Our target is a LytTr DNA-binding domain-containing protein from Spirosomataceae bacterium TFI 002.

Here is its sequence: MKENINITEIMYLEADANYTILHFKSGEKIISGYHLAYHEQQLAEQILLVRPNRKYAVNIDFISECKQDVLRVNQLKIPISRRRKETVRILISKYQVA

And here is the starting antibody Fv: VH: QVQLVESGGGLVQPGRSLRLSCAASGFTFGDYDMHWVRQVPGKGLEWVSGIKWFGNTKVYADFVKGRFTIARDNAKNSLFLQMNSLRAEDTALYYCAKVLRVFGGAVHALDVWGQGTTVTVSS VL: AIQMTQSPSSLSASVGDRVTITCRTSQTGGSSLNWYQQKPGKAPKLLIYDTSKLHSGVPSRFSGSGYGTDFTLTISSLQPEDFATYFCQQYYNNRLAFGQGTKVEIK

This is the structural model for those sequences.
Amino acid sequence: MKENINITEIMYLEADANYTILHFKSGEKIISGYHLAYHEQQLAEQILLVRPNRKYAVNIDFISECKQDVLRVNQLKIPISRRRKETVRILISKYQVA
Amino acid sequence: QVQLVESGGGLVQPGRSLRLSCAASGFTFGDYDMHWVRQVPGKGLEWVSGIKWFGNTKVYADFVKGRFTIARDNAKNSLFLQMNSLRAEDTALYYCAKVLRVFGGAVHALDVWGQGTTVTVSS
Amino acid sequence: AIQMTQSPSSLSASVGDRVTITCRTSQTGGSSLNWYQQKPGKAPKLLIYDTSKLHSGVPSRFSGSGYGTDFTLTISSLQPEDFATYFCQQYYNNRLAFGQGTKVEIK
């Protein structure tokens, strides 16, 4: 990553047809011609991305709430697909403050 | 009783090496990012290095320039800093510190610190 | 490299005074800013995380705020136990940086 992009402030990635939208804490967006999976791979050693479904990859640092079937990032509610519920719950359980 | 205890400091000549250790207890060590921070007596805090709980990601302050290596052994609840090619300006009190994890924040605050171990680099 | 500048470098105040310490960073982009208290001979203690959230056990007289590159720590009514040095800290691209510190002395 170039030094002028703060990757630790990426809140989530959103798949949009053949593109990926990178959403930042600042509200800034970057539109990429690469698929979501490409960005997941490039970022894997720097931030921990959680996949609740095929449309979103969420930086675990920005998850504000996790209820049974939904992750919340600020005001955005992201459904957790049935196949991913257990995996997401295990990963998130390491992040709680009791 | 979350606790971090540093050891391995001492008096060494310039150009020599030391290995610092940090023993952790009272929490699941492998689940947390860890950092080394140093402080010259009477001066401010200076970040040295960090290691992520996931992957093999290690980060270093620019002044390290390949001389130090951070490592962790999760089975032994231990964090390490291998310091090679020591210089007089590396003289400081070295702390290990644990990153706070909470929902809903890009939070990389250091919520638990050890009491530090002193490194003195002098002829 | 991240430049962080605290103001003032030191101050003297009386018990009961409102004290404000500022921290200015060279990096924008909404990175979390954290505040620490350090008493002589002791390790730093976390006070405020993520700009404005009180860490467990921290008295409510401490508060934090900030926007962009400018952040403040406020002690609404200074107590004798608040005599200490205060540090701000930012996180950017997996790196940490600390301000130079502000020493608070009780008159």
């Amino acid at each position: 990553m170039k030094e002028n992009i703060n990757i630790t402030e990426i809140m989530y990635l959103e798949a949009d047809a053949n593109y990926t939208i990178l959403h930042f804490k600042s509200g800034e967006k970057i539109i990429s011609g690469y698929h979501l999976a490409y960005h997941e791979q490039q970022l894997a050693e720097q931030i921990l991305l959680v996949r609740p479904n095929r449309k979103y990859a969420v930086n675990i640092d920005f998850i504000s709430e996790c209820k049974q079937d939904v992750l919340r990032v600020n005001q955005l509610k992201i459904p957790i697909s049935r196949r991913r519920k257990e995996t997401v719950r295990i990963l998130i359980s390491k992040y709680q403050v009791a | 009783q979350v606790q971090l205890v540093e050891s391995g400091g001492g008096l060494v000549q310039p150009g020599r090496s030391l290995r610092l250790s940090c023993a952790a207890s009272g929490f699941t060590f492998g689940d947390y990012d860890m950092h080394w921070v140093r402080q010259v007596p009477g001066k401010g805090l200076e970040w040295v290095s960090g290691i992520k709980w996931f992957g093999n990601t290690k980060v270093y302050a620019d002044f390290v320039k390949g001389r130090f290596t951070i490592a962790r052994d999760n089975a032994k609840n231990s964090l390490f800093l291998q310091m090679n090619s020591l210089r007089a300006e590396d003289t400081a009190l070295y702390y290990c510190a644990k990153v706070l994890r909470v929902f809903g924040g890009a939070v990389h605050a250091l919520d638990v610190w050890g009491q530090g171990t002193t490194v003195t680099v002098s002829s | 490299a991240i430049q962080m500048t605290q103001s003032p470098s030191s101050l003297s105040a009386s018990v009961g005074d409102r004290v404000t310490i500022t921290c200015r960073t060279s990096q924008t982009g909404g990175s979390s800013l954290n505040w620490y208290q350090q008493k002589p001979g002791k390790a730093p203690k976390l006070l405020i995380y993520d700009t404005s959230k009180l860490h467990s056990g921290v008295p409510s007289r401490f508060s934090g705020s900030g926007y962009g590159t400018d952040f403040t720590l406020t002690i609404s009514s200074l107590q004798p136990e608040d005599f200490a040095t205060y540090f701000c800290q930012q996180y950017y691209n997996n790196r940490l940086a600390f301000g130079q510190g502000t020493k608070v002395e009780i008159k």

Every structure and outcome you will meet is a computed prediction, with no experiment behind it.

We begin with HC arginine 101 to serine. (HC and LC mark the antibody's heavy and light chains, each numbered sequentially.) The arginine hydrogen-bonds to the backbone of target Lys94 and rests against target Tyr95. All told, the variant is predicted to bind far more weakly. No reliable pose emerges, and serine is probably too short to reach those partners. The start remains our working design.

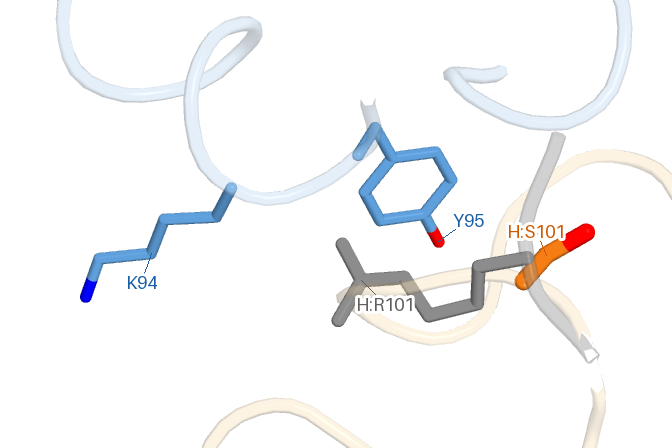
HC arginine 101 to serine is overlaid on the earlier pose, with the old side chain gray, the new one orange, and target Lys94 and Tyr95 blue. Here and below, any dashes link polar atoms that lie close in one sampled model; some don't hold up in repeat predictions, and the text doesn't count them.

Next door, we try HC valine 102 to lysine. The valine only grazes target Val97. Against the working design, this swap likely loses on binding, and heavily. The complex cannot be placed with confidence, and so faint a contact does not explain so large a loss.

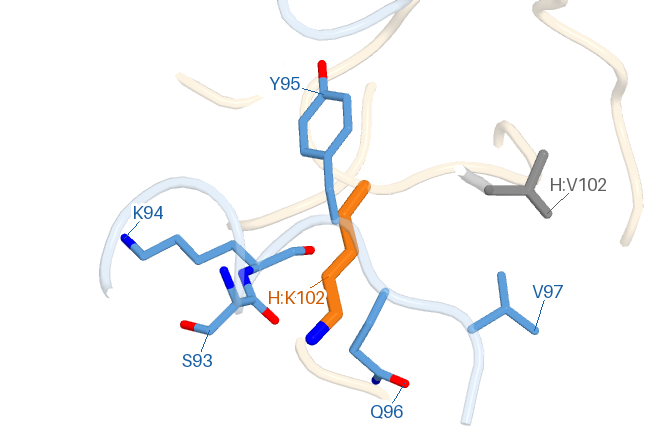
HC valine 102 to lysine is overlaid on the earlier pose, beside target Ser93 through Val97.

Now take LC asparagine 93 to leucine. Its side chain hydrogen-bonds to the target backbone at Ile5 and Ile7, while its own backbone bonds to target Asn6 and Thr8. The swap weakens predicted binding and leaves the pose uncertain. Leucine is similar in size but has no amide, so the side-chain bonds are probably what we miss.

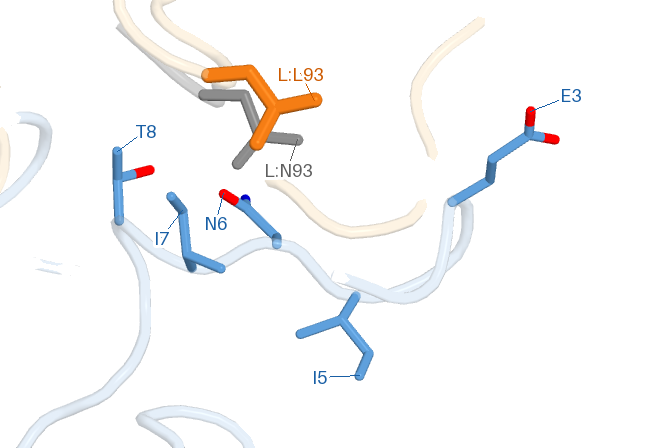
LC asparagine 93 to leucine appears with target Ile5, Asn6, Ile7 and Thr8.

What about LC glycine 30 to leucine? The glycine's backbone hydrogen-bonds to target Lys25. This design is modelled as about as good a binder as the working design. Leucine trades that bond for contact with target Glu9. Elsewhere, HC Asp31 gains a salt bridge to target Lys94, while HC Trp53 loses touch with target Tyr95. Gains and losses may cancel, and we keep glycine.

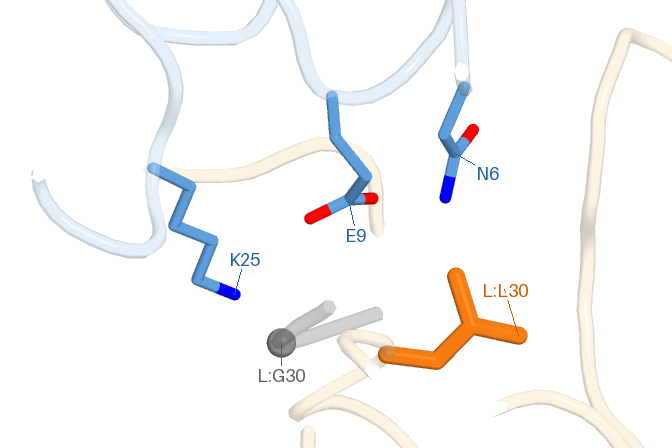
LC glycine 30 to leucine is shown near target Asn6, Glu9 and Lys25.

We turn to HC threonine 57 to isoleucine. The threonine lies against target Glu45 and hydrogen-bonds to its backbone. For predicted binding, the swap is detrimental. We have no dependable pose, but isoleucine keeps the branched shape without the hydroxyl, which suggests that the hydrogen bond contributes.

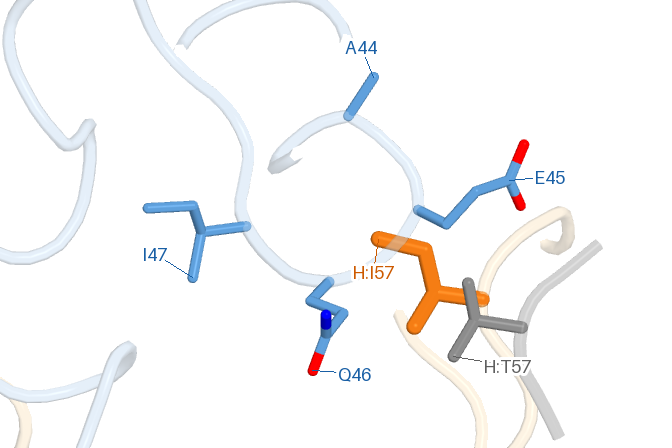
HC threonine 57 to isoleucine sits beside target Ala44 through Ile47.

The next design pairs HC threonine 57 to serine with LC serine 31 to glutamate. The threonine holds target Glu45, while the LC serine brushes target Asn6, Glu9 and Lys25. All told, this variant is expected to bind more weakly, and its pose is unresolved. Perhaps threonine's methyl matters alongside its hydroxyl, or perhaps glutamate repels target Glu9. We cannot separate the two.

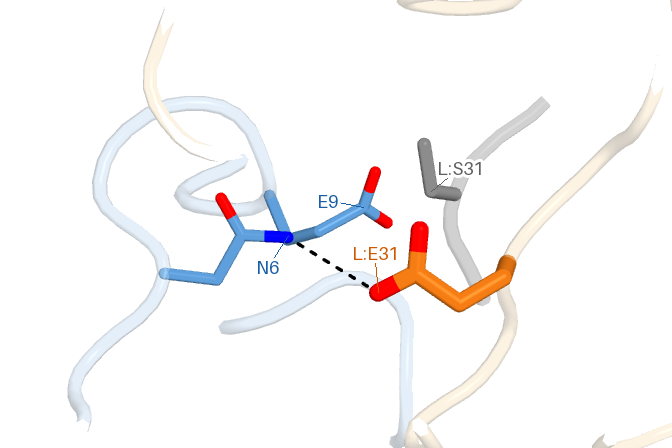
LC serine 31 to glutamate is drawn with target Asn6 and Glu9.

Another pair is HC aspartate 31 to phenylalanine and HC arginine 101 to asparagine. The aspartate just reaches target Lys94, and the arginine engages target Lys94 and Tyr95. Against the working design, the pair likely loses on binding by a wide margin, with no trustworthy pose. That fits a need for arginine's reach, although the phenylalanine may share the blame.

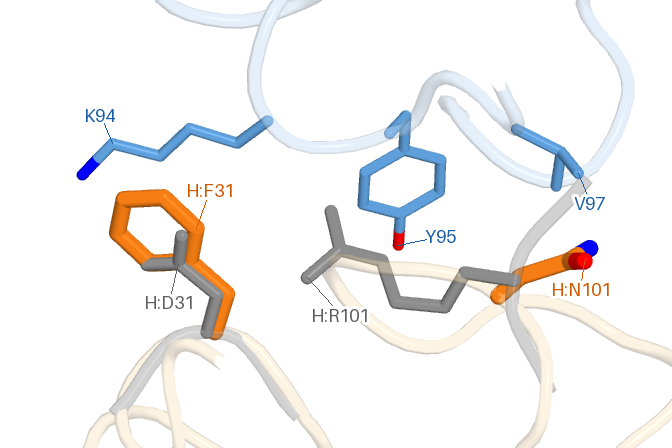
HC aspartate 31 to phenylalanine and HC arginine 101 to asparagine are overlaid on the earlier pose, near target Lys94, Tyr95 and Val97.

Consider HC phenylalanine 103 to arginine. The ring sits against target Ile63, Ser64, Ile92 and Gln96. This swap strengthens predicted binding, so it enters the working design. The arginine only skims target Ile63, Ser64, Tyr95 and Gln96, which hardly explains the gain. The benefit may be indirect, since HC Ala106 now nestles against target Asp61 and LC Ser32 hydrogen-bonds to target Glu9.

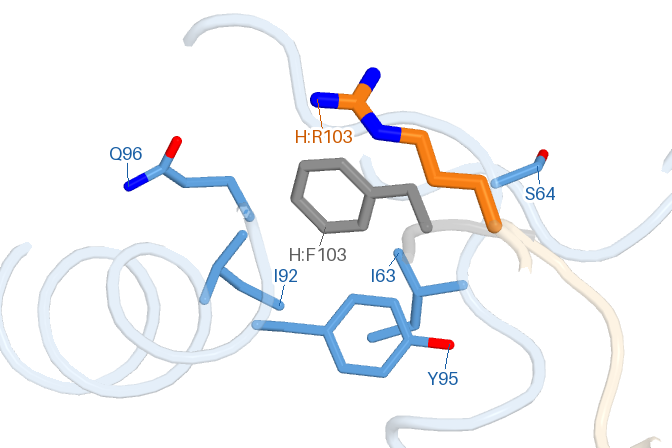
HC phenylalanine 103 to arginine appears among target Ile63, Ser64, Ile92, Tyr95 and Gln96.

From there we try HC phenylalanine 54 to threonine. This ring covers target Gln46, Ile47 and Leu48. The variant is computed to be a far worse binder than the working design. It finds no convincing pose, presumably because a small polar side chain cannot cover this largely hydrophobic patch.

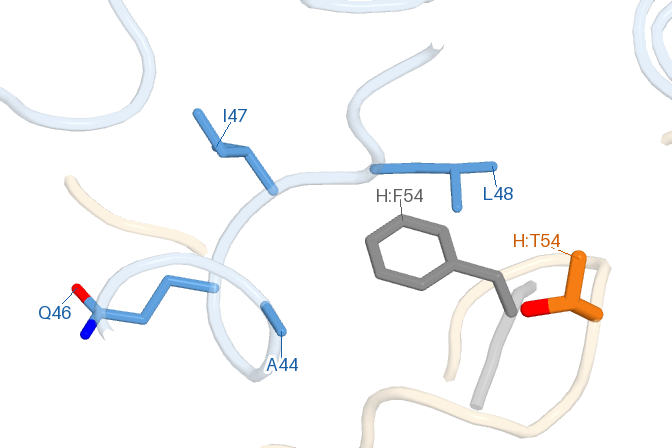
HC phenylalanine 54 to threonine is shown with target Gln46, Ile47 and Leu48.

Next comes LC asparagine 94 to glycine. The asparagine hydrogen-bonds to the backbone of target Gln46. For modelled binding, the swap is detrimental. Glycine makes only glancing contact with target Thr8 and Gln46, and LC Ser32 loses its bond to target Glu9. The missing amide, and perhaps a floppier loop, could account for this.

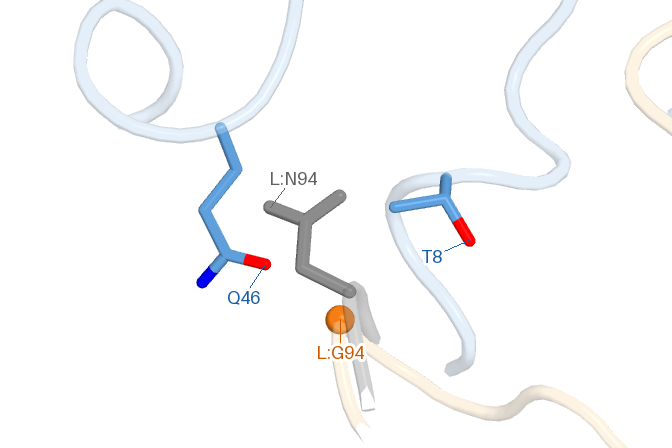
LC asparagine 94 to glycine lies near target Thr8 and Gln46.

Now look at HC tryptophan 53 to tyrosine. In the working design, the tryptophan leans on target Leu48 and Ile60. All told, this variant is predicted to bind more strongly, and we keep it. Tyrosine meets target Tyr95 and hydrogen-bonds to target Asp61. HC Arg101 also leaves target Lys94 and Tyr95 to form a salt bridge with that aspartate. Giving the carboxylate these polar partners plausibly drives the gain.

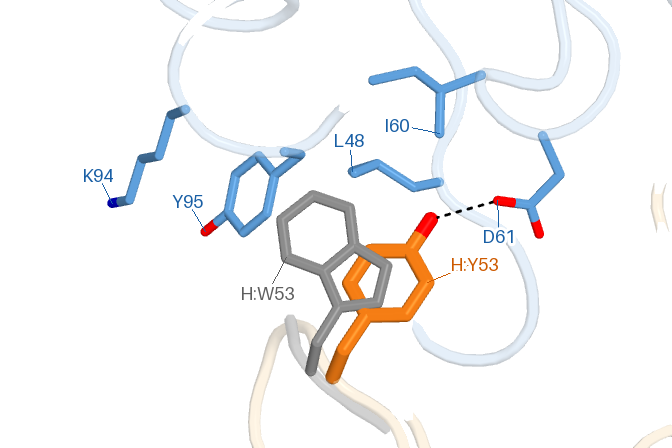
HC tryptophan 53 to tyrosine is drawn with target Leu48, Ile60, Asp61 and Tyr95.

Then we have HC valine 99 to tryptophan. The valine makes no lasting contact with the target. Against the working design, this swap likely wins on binding, and it carries forward. The tryptophan and HC Tyr53 both press against target Asp61, although HC Gly105 loses its backbone bond there. The large ring may fill space that valine leaves empty.

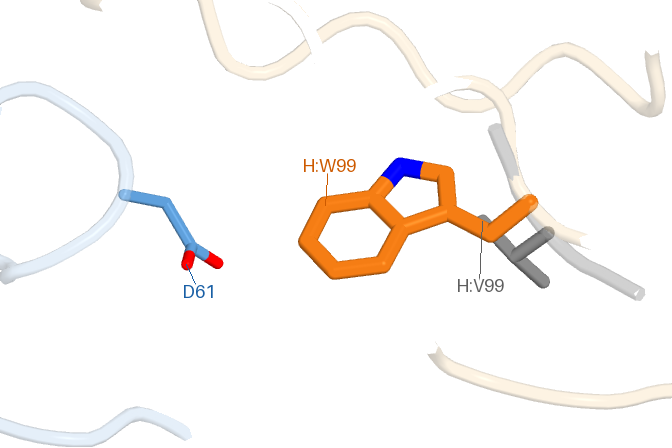
HC valine 99 to tryptophan appears beside target Asp61.

How about HC lysine 52 to leucine? The lysine has only a light touch on target Gln46. This design is predicted to be a much worse binder than the working design, and no clear pose emerges. The contacts do not tell us why.

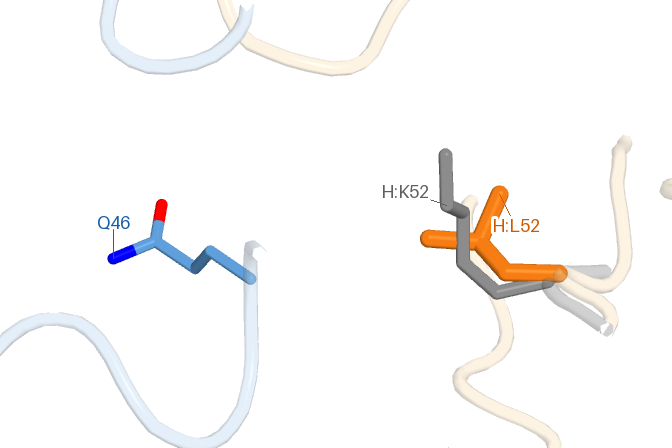
HC lysine 52 to leucine is overlaid on the earlier pose, near target Gln46.

We now combine HC glycine 104 to histidine with HC alanine 106 to valine. The glycine bonds backbone to backbone with target Ile63, and the alanine tucks against target Asp61 and Phe62. For predicted binding, the pair is severely detrimental. Without a credible pose, we can only suspect that this close-fitting loop lacks room for one or both larger side chains.

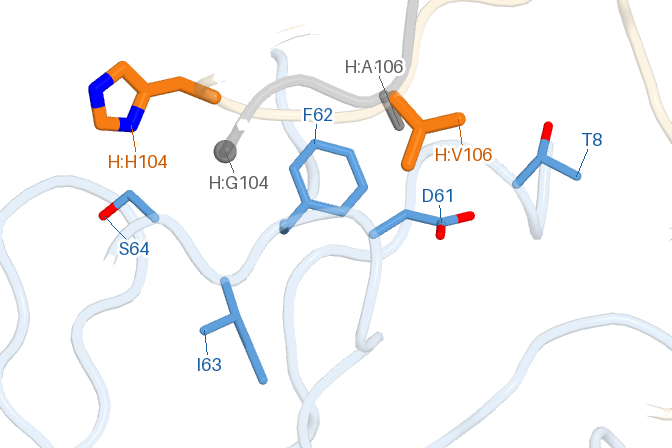
HC glycine 104 to histidine and HC alanine 106 to valine are overlaid on the earlier pose, by target Thr8 and Asp61 through Ser64.

Now take LC tyrosine 91 to glutamate with LC tyrosine 92 to phenylalanine. The first tyrosine touches target Thr8; the second touches target Asn6 and hydrogen-bonds to the backbone of target Asn4. All told, the variant is expected to bind more strongly, and we keep both swaps. Glutamate hydrogen-bonds to target Asn6 and Thr8, phenylalanine lies along target Asn4 through Asn6, and HC Gly105 regains its bond to target Asp61. These gains seem to outweigh the costs at target Glu9, which acquires a like-charged neighbour and loses its bond to LC Ser32. Neither swap can take the credit alone.

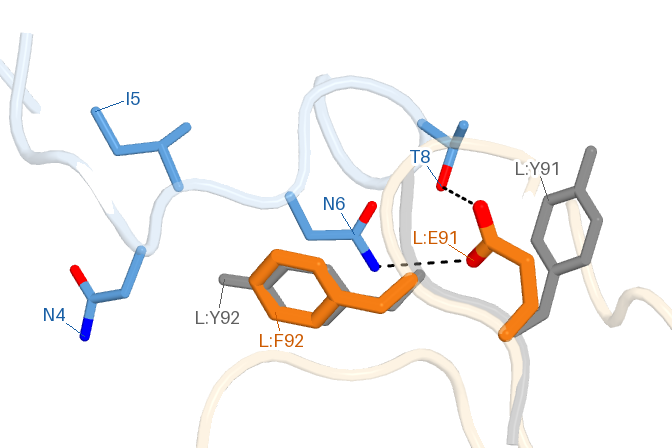
LC tyrosine 91 to glutamate and LC tyrosine 92 to phenylalanine appear with target Asn4, Ile5, Asn6 and Thr8.

Our best design therefore carries HC Tyr53, Trp99 and Arg103, with LC Glu91 and Phe92. Its interface is confidently modelled, and it is predicted to bind far better than the start.

Here is its sequence: VH: QVQLVESGGGLVQPGRSLRLSCAASGFTFGDYDMHWVRQVPGKGLEWVSGIKYFGNTKVYADFVKGRFTIARDNAKNSLFLQMNSLRAEDTALYYCAKWLRVRGGAVHALDVWGQGTTVTVSS VL: AIQMTQSPSSLSASVGDRVTITCRTSQTGGSSLNWYQQKPGKAPKLLIYDTSKLHSGVPSRFSGSGYGTDFTLTISSLQPEDFATYFCQQEFNNRLAFGQGTKVEIK

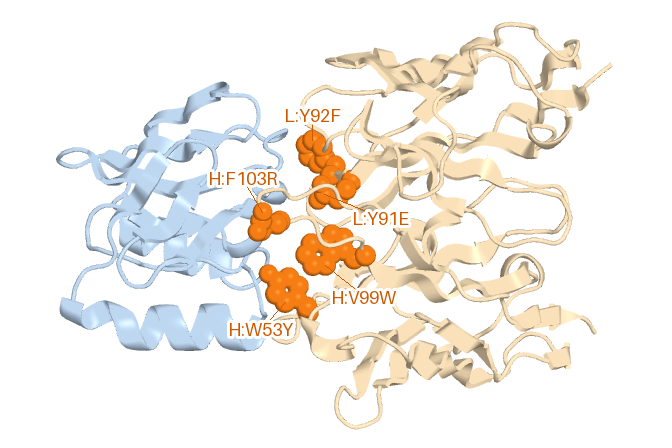
The whole final complex shows the target in pale blue, the antibody in pale orange and the changed side chains as orange spheres.

So what does this target want? The predictions favor surrounding target Asp61 with a hydroxyl-bearing ring at HC 53, a large aromatic at HC 99 and arginine at HC 101. They favor an aromatic at HC 54 over target Ile47 and Leu48, and threonine at HC 57 against target Glu45. At HC 103 they prefer arginine, which ends up bonded to the backbone of target Ser64, followed by small residues at HC 104 to 106 along target Asp61 to Ile63.

On the light chain, they favor asparagines at LC 93 and 94 for bonding to the target backbone, and the glutamate and phenylalanine pair at LC 91 and 92 along target Asn4 to Thr8. LC Asp50 adds a salt bridge to target Lys25, though no swap tests it.

They argue against shortening HC Arg101, removing side chains that bond to the target backbone, or crowding the small loop residues. And they urge care with HC Lys52 and Val102, which scarcely meet the target, yet where the swaps tried cost a great deal of predicted binding.